# Design review: a three-helix minibinder against aminodeoxychorismate/anthranilate synthase component II

The target is aminodeoxychorismate/anthranilate synthase component II from a Flavobacteriales bacterium, a glutamine amidotransferase subunit that supplies ammonia to its partner enzyme. All structures and outcomes here are computed from models of the complex, not measured.

Target sequence: MKVVIIDNHDSFTYNLHHLVNIYSSQCDVISIDKFEIDLIEDYQKIIFSPGPCLPSNYPKMNEILSKYHRSKSILGVCLGHQAIAEFYGCKLVNLEKVLHGVVSSNKIIYDDIIFNNIPDNFRIAHYHSWVIDKSSFHDDLLITSLNDSNLIMSIKHKFNDIRGLQFHPESILSEYGEVIIKNWLSSN

The site combines a helix (Ser11 to Leu19), strand residues including Asp7, Val29, Gly101, Arg123 and Tyr127, and a loop from Glu170 to Glu175. It offers aromatic and greasy surface beside polar groups, exposed backbone and charges of both signs.

Starting binder: QPRTREEIERRFKETVEEEYQIVLRMFNEAGLPDAAEELRKLVEPEDNEKIKYRLIKNFLRKVRR

This is the structural model for those sequences.
């Protein structure tokens, strides 16, 4: 199984690579700026990395989603999660405070296989200032976890193999990130 | 063009160091300098970034309730 991490110019891309590489023999990291869309054909699983700014600054994620959302397994982290939400019609809202290295408690509210063997509550790391606007949430998506400020922290598509995490599972500050990645890599 | 293994390893080492410093700061600000020093003793002799990542993460889990 080949995995690609699409790097949106973020240092945490390499923490994501570390987690994936524990469980997968083939994980490439390719810059969002330096690939042709057809390269995605070679990979079974795609990770959209965190990154600065907004998903609209990185139109290639939308191009990948448009072509592959029904045929590939896709996980978006932070910025990538936001790109997935916007692709399906959600809107983003800015937080009053920028979160940087901040920890909160996350609660699983939907029994998704990526959370197998994980307690219902666990600590998660935040490095963001935007979140999905709950009032704009789209019918094709499910909320799978909320943090202790009632912010959406993870989503999945009802039918397609598409998931997003607002928090950083790859951060040293997050609990069970390696288990989440293991479970996602094992899912079809 | 995929990133080379050398670039990946170098960048991961940098992010592990950055988060290590955040953790040390969190302990000191929480009034836990003994925990910060204990963590320093575990991590500073270690050259392998993958092992450092795991040591820090396991230490945090032990200290967190």

This 65-residue minibinder met the site with its N-terminal loop, helix 1 and helix 3. It was the first baseline.

## 1. Arginine 11 to glutamine, glutamate 19 to glutamine

Both swaps were on helix 1. Arg11 lay against target Tyr14. Glu19 touched Phe12, Ser171 and Ile172, with hydrogen bonds to Tyr127, Ser171 and the backbone of Ile172.

The predicted effect was negative, and the baseline stayed. Gln11 moved to Ser11, while Gln19 kept its bonds at Ser171 and Ile172 but lost Tyr127. Losing the negative charge at 19 may have weakened the polar network, though the swaps were not separated.

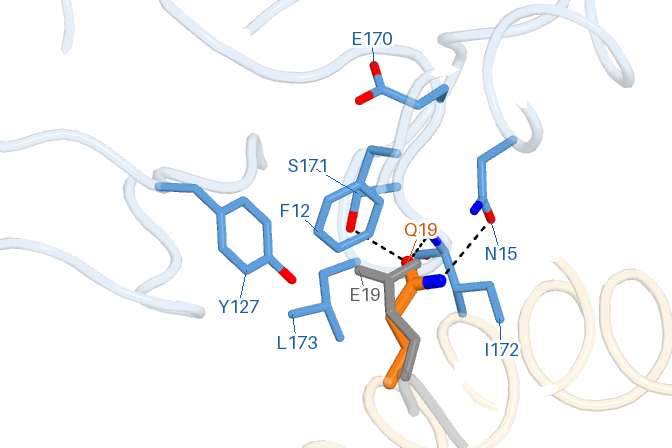
Glutamate 19 to glutamine near target Tyr127, Ser171 and Ile172; old side chain gray, new one orange, target residues blue. The close-ups each come from a single predicted structure, whose polar contacts are dashed; some don't hold up in repeat predictions, and the text doesn't count them.

## 2. Phenylalanine 12 to isoleucine, glutamate 19 to leucine

Phe12, also on helix 1, rested on target Tyr14, Asn15 and His18. Glu19 still held its hydrogen bonds to the loop and Tyr127.

Predicted affinity was far lower than the baseline's, which was kept. The model could not place this variant reliably, so its contacts cannot be read. One likely factor is that leucine cannot hydrogen-bond through its side chain, leaving polar partners unmet.

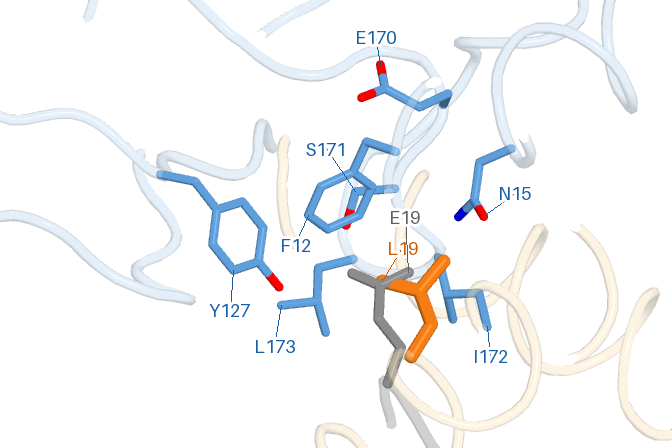
Glutamate 19 to leucine, laid onto the earlier design's pose, near target Tyr127, Ser171 and Ile172.

## 3. Methionine 26 to asparagine, asparagine 28 to glutamate

These swaps sat near the end of helix 1. Met26 touched target Leu173; Asn28 had no lasting contact.

This variant came out ahead in the prediction, and both swaps were carried forward into a new baseline. Asn26 hydrogen-bonded to the backbone of Gly101, while Glu28 still touched nothing steadily. The polar side chain at 26 probably suited the exposed backbone better, but the pair was tested together.

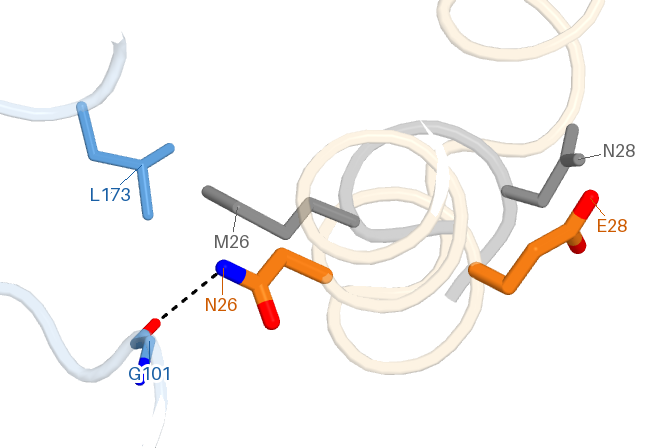
Methionine 26 to asparagine and asparagine 28 to glutamate, with target Gly101 and Leu173.

## 4. Glutamine 1 to histidine, arginine 3 to phenylalanine, asparagine 58 to glutamine

In the N-terminal loop, Gln1 paired backbone to backbone with target Lys34. Arg3 formed a salt bridge with Asp7, a hydrogen bond to Tyr14 and a backbone pairing with Val29. Asn58, on helix 3, had no steady contact.

Set against the baseline, the variant was behind in the prediction and was dropped. Phe3 kept the Val29 pairing and lay against Asp7, but an uncharged ring cannot replace a salt bridge, which may explain the loss. His1 only grazed Lys34, and Gln58 remained without a partner.

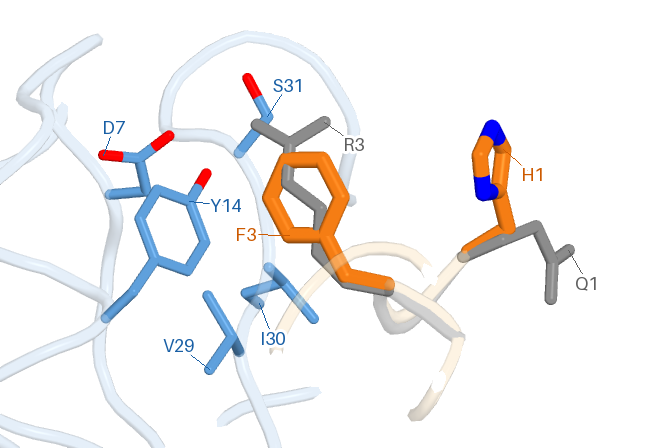
Arginine 3 to phenylalanine and glutamine 1 to histidine, near target Asp7, Tyr14 and Val29.

## 5. Arginine 3 to tyrosine, isoleucine 8 to valine, tyrosine 53 to threonine

Arg3 held the same contacts as before. Ile8, on helix 1, touched target Tyr14, His17 and Val29. Tyr53, on helix 3, lay against His18, Leu19 and Ile172 and hydrogen-bonded to the backbone of Glu170.

The predicted effect was strongly negative, so the baseline stood. Tyr3 gained a hydrogen bond to Asp7 and reached Ser31, but gave up the salt bridge. Val8 lost Val29, and Thr53 kept only Ile172. The smaller side chains plausibly left surface uncovered; which swap cost most is unknown.

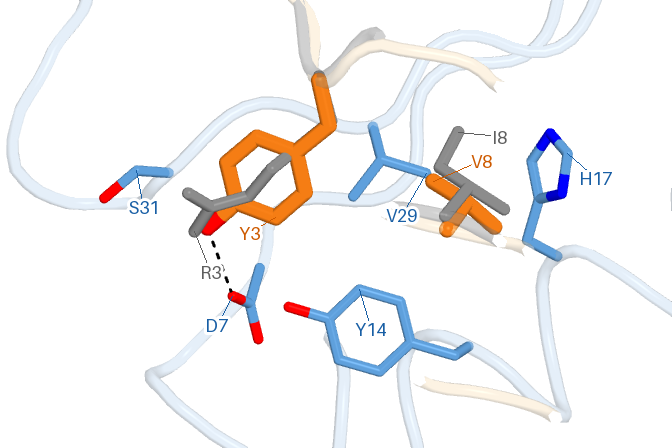
Arginine 3 to tyrosine and isoleucine 8 to valine, near target Asp7, Tyr14, His17 and Val29.

## 6. Isoleucine 8 to valine, arginine 11 to methionine, glutamate 19 to arginine

All three swaps faced the site from helix 1. Ile8 and Arg11 shared target Tyr14, while Glu19 now also hydrogen-bonded to Asn15.

Predicted affinity was much lower, and the baseline was retained. No dependable pose emerged, so the new contacts are unknown. Reversing the charge at 19 is a reasonable suspect, since the position had relied on an acidic side chain.

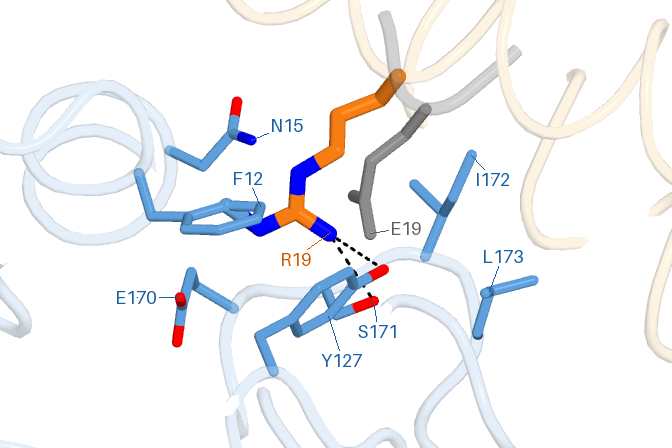
Glutamate 19 to arginine near target Asn15, Tyr127, Ser171 and Ile172.

## 7. Glutamine 1 to histidine, isoleucine 56 to methionine

Gln1 still paired through its backbone with target Lys34. Ile56, on helix 3, rested on Ile172.

The prediction put this variant level with the baseline, which was left unchanged. His1 lost all but a glancing contact with Lys34, and Met56 stayed on Ile172. One greasy side chain replacing another probably preserved that contact.

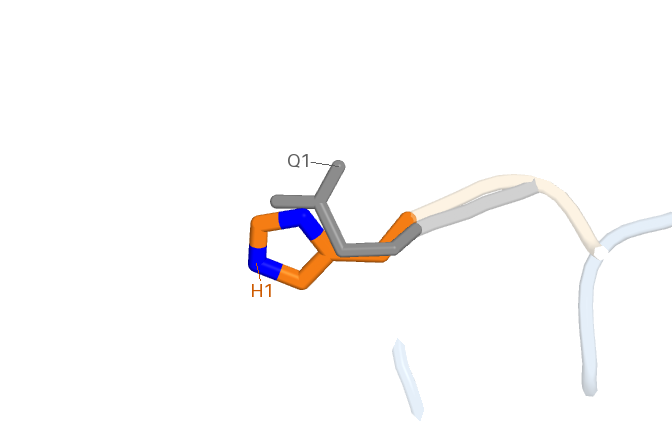
Glutamine 1 to histidine, with no target residue close enough to be drawn.

## 8. Arginine 25 to leucine, asparagine 26 to glutamine, lysine 50 to threonine

Arg25, on helix 1, only brushed target His100. Its neighbor Asn26 hydrogen-bonded to the backbone of Gly101, and Lys50, on helix 3, lay against His18.

The variant was behind the baseline in the prediction and was not kept. Leu25 had no steady partner, yet Gln26 held the Gly101 bond and Thr50 still touched His18. Those contacts do not explain the drop.

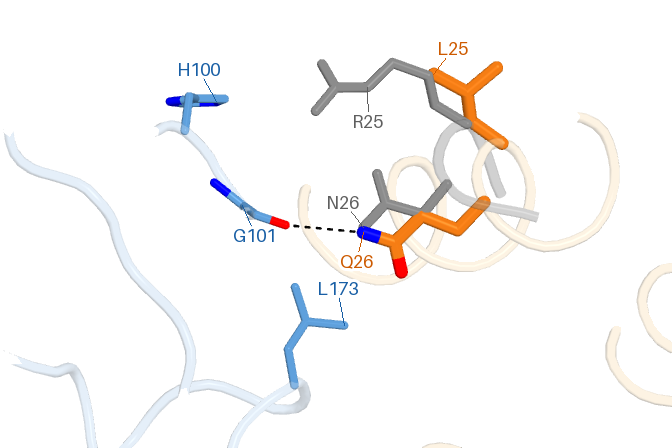
Asparagine 26 to glutamine and arginine 25 to leucine, near target His100, Gly101 and Leu173.

## 9. Threonine 15 to leucine, glutamate 19 to phenylalanine

Thr15, on helix 1, touched target Ser11, Phe12 and Asn15 and hydrogen-bonded to the backbone of Ser11. Glu19 kept its polar network one turn along.

The predicted effect was heavily negative, leaving the baseline in place. The model gave no trustworthy pose. Two bulky, greasy side chains had replaced two hydrogen-bonding ones, a likely mismatch with this polar patch.

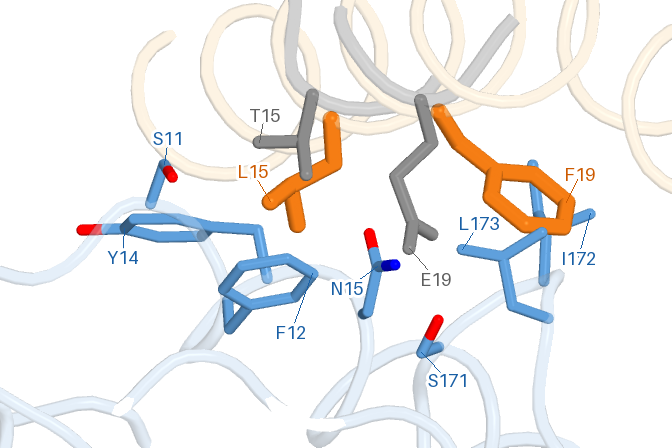
Glutamate 19 to phenylalanine and threonine 15 to leucine, laid onto the earlier design's pose, near target Ser11, Asn15 and Ser171.

## 10. Arginine 11 to asparagine, arginine 25 to leucine, arginine 64 to glycine

Arg11 touched target Tyr14, and Arg25 grazed His100. Arg64, on helix 3, had a salt bridge with Glu175 and a hydrogen bond to the backbone of Leu173, but sat close to the like-charged Arg123.

Predicted affinity was essentially unchanged, so the baseline remained. Asn11 still touched Tyr14, Leu25 had no steady contact, and Gly64 lost nearly everything. Relief from the crowding of like charges may have offset the lost salt bridge.

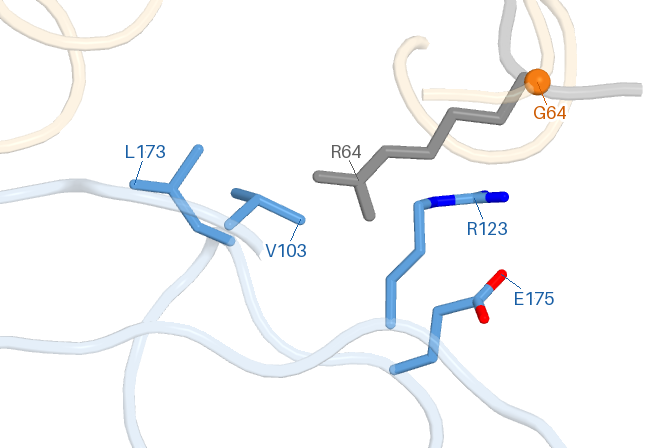
Arginine 64 to glycine near target Arg123, Leu173 and Glu175.

## 11. Phenylalanine 12 to methionine, lysine 50 to arginine

Phe12 covered target Tyr14, Asn15 and His18, and Lys50 also met His18.

This variant fell behind the baseline in the prediction and was set aside. Met12 kept Tyr14 and His18 but lost Asn15; Arg50 stayed on His18. Losing the aromatic ring may have mattered, although the result cannot be assigned to either swap.

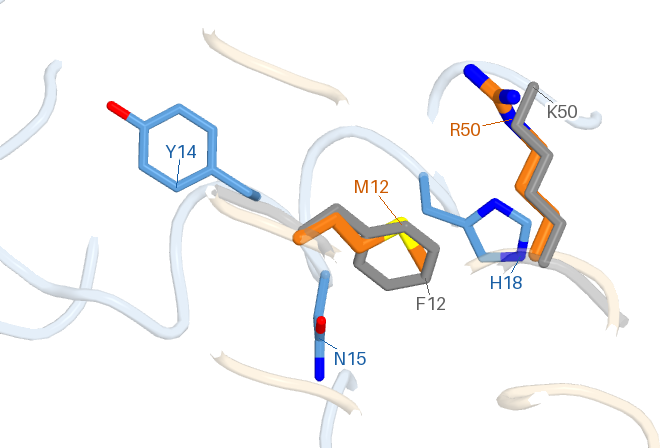
Phenylalanine 12 to methionine and lysine 50 to arginine, near target Tyr14, Asn15 and His18.

## 12. Glutamate 19 to isoleucine, valine 23 to isoleucine

Glu19 had its usual hydrogen bonds to target Asn15, Tyr127, Ser171 and the Ile172 backbone. Val23, one turn further along helix 1, touched Leu173.

Predicted affinity was far lower, and the baseline held. Ile23 reached Ile172 as well as Leu173, but Ile19 kept only contacts with Phe12 and Ile172. The missing hydrogen bonds at 19 are the likelier cause.

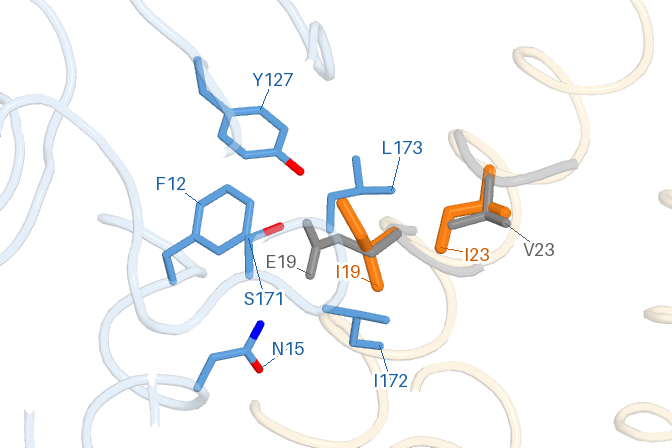
Glutamate 19 and valine 23 to isoleucine, near target Tyr127, Ser171, Ile172 and Leu173.

## 13. Arginine 3 to isoleucine, glutamate 19 to valine, arginine 64 to lysine

Arg3 bridged target Asp7, Glu19 held its polar network, and Arg64 paired with Glu175.

The variant was far behind the baseline in the prediction, and nothing was carried forward. Ile3 lost Asp7, and Val19 kept no hydrogen bonds. Lys64 retained the Glu175 salt bridge but not the bond to the Leu173 backbone. Replacing two charged groups with greasy ones probably hurt, in shares that cannot be divided.

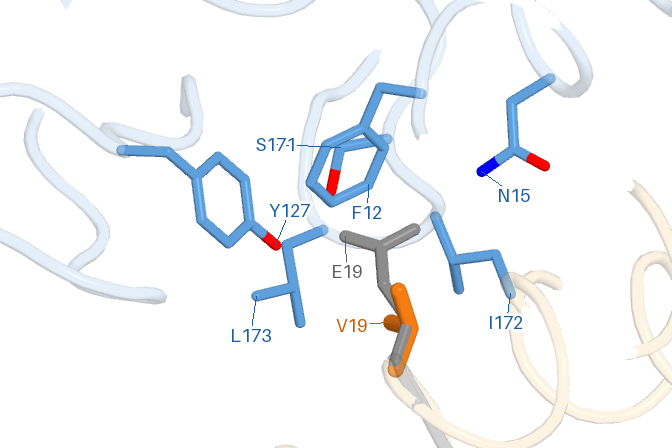
Glutamate 19 to valine near target Phe12, Tyr127, Ser171 and Ile172.

## 14. Arginine 25 to proline, tyrosine 53 to phenylalanine

Arg25 just brushed target His100. Tyr53 combined contacts with His18, Leu19 and Ile172 with a hydrogen bond to the Glu170 backbone.

The predicted effect was strongly negative, and the baseline stayed. Phe53 kept the ring contacts but lost the hydrogen bond; Pro25 touched nothing steadily. Proline also tends to disrupt helices, so either swap could be responsible.

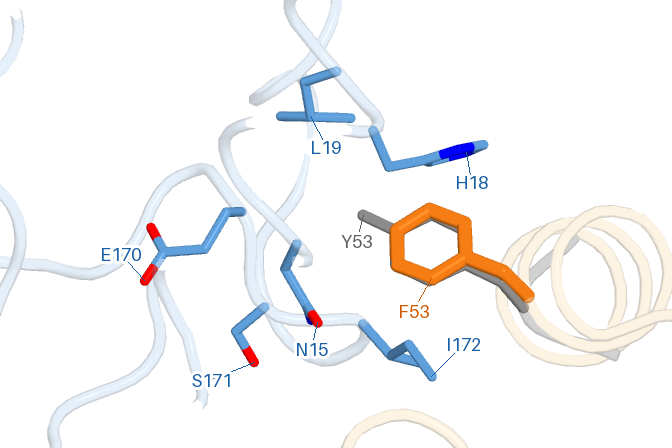
Tyrosine 53 to phenylalanine near target His18, Leu19, Glu170 and Ile172.

## 15. Glutamine 1 to histidine, threonine 15 to alanine, valine 23 to isoleucine

Gln1 paired with the target Lys34 backbone. Thr15 touched Ser11, Phe12 and Asn15 and bonded to the Ser11 backbone, while Val23 rested on Leu173.

This variant came out ahead of the baseline in the prediction, and all three swaps were carried forward. His1 only skimmed Lys34, and Ala15 kept just Ser11. Ile23 added Ile172 to Leu173, and its larger greasy surface may have helped, but the gain belongs to the set.

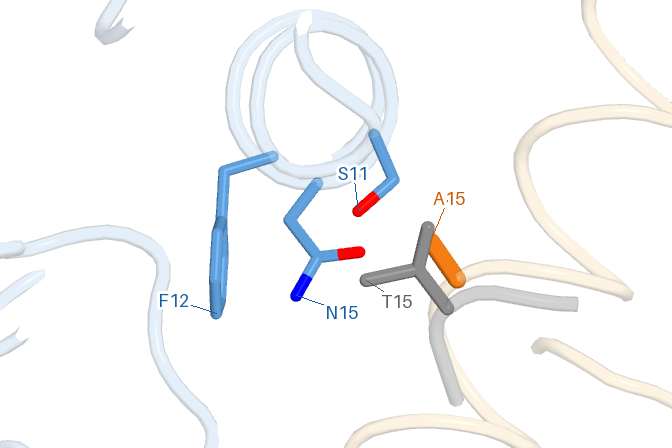
Threonine 15 to alanine near target Ser11, Phe12 and Asn15.

## 16. Phenylalanine 12 to methionine, arginine 64 to tryptophan

Phe12 lay on target Tyr14, Asn15 and His18. Arg64 had its salt bridge with Glu175 and its bond to the Leu173 backbone, close to Arg123.

Predicted affinity was about equal to the new baseline's, which was kept. Met12 again lost Asn15, while Trp64 lay against Arg123, Leu173 and Glu175. That broad aromatic contact may have made up for the lost charge.

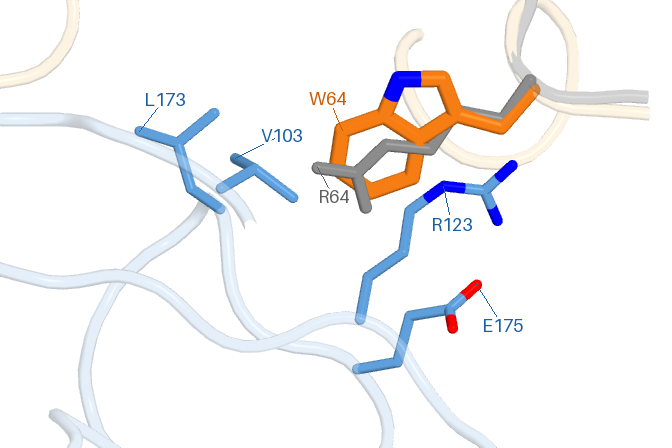
Arginine 64 to tryptophan near target Arg123, Leu173 and Glu175.

## 17. Arginine 11 to isoleucine, glutamate 19 to lysine, leucine 60 to alanine

Arg11 touched target Tyr14, and Glu19 hydrogen-bonded to Tyr127, Ser171 and the Ile172 backbone. Leu60, on helix 3, rested on Ile172 and Leu173.

The prediction placed this variant far behind the baseline. It had no reliable pose. Reversed charge at 19 and lost greasy surface at 60 are both plausible causes.

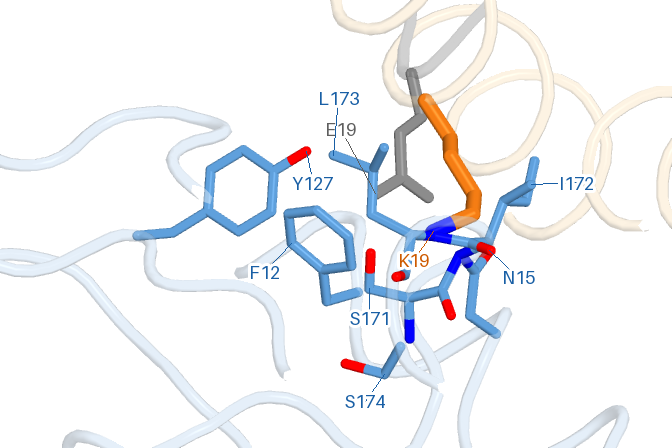
Glutamate 19 to lysine, laid onto the earlier design's pose, near target Tyr127, Ser171 and Ile172.

## The final design and what this target wants

The best design was the variant from trial 15, carrying His1, Ala15, Ile23, Asn26 and Glu28. Its predicted affinity was far higher than the starting binder's.

Final binder: HPRTREEIERRFKEAVEEEYQIILRNFEEAGLPDAAEELRKLVEPEDNEKIKYRLIKNFLRKVRR

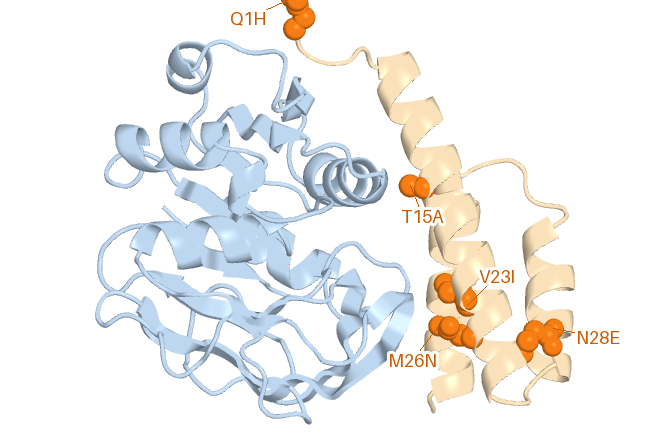
The whole final complex, target pale blue and binder pale orange, with side chains that differ from the start as orange spheres.

The predictions favor glutamate at position 19, facing target Tyr127, Ser171 and Ile172. Neutral, greasy and positive replacements all did worse there, though always alongside other swaps. Position 3 favors arginine, which can pair with Asp7; phenylalanine, tyrosine and isoleucine all sat in losing variants. Position 53 favors tyrosine, whose ring and hydrogen bond serve His18, Ile172 and the Glu170 backbone, with the same caution about combined swaps.

Around Ile172 and Leu173, greasy side chains fit at 23, 56 and 60. Isoleucine at 23 appeared in both a winning and a losing variant, so its own effect is unsettled. Asparagine at 26 suits the Gly101 backbone, and a small residue at 15 is compatible with the best result. Phenylalanine at 12 is a sensible default, although methionine once matched it in company. Positions 1 and 64 look more forgiving.

What to avoid, on these predictions, is trading the polar groups at 3, 19 and 53 for greasy bulk, or placing positive charge at 19. Testing single swaps at these positions would best resolve the remaining doubt.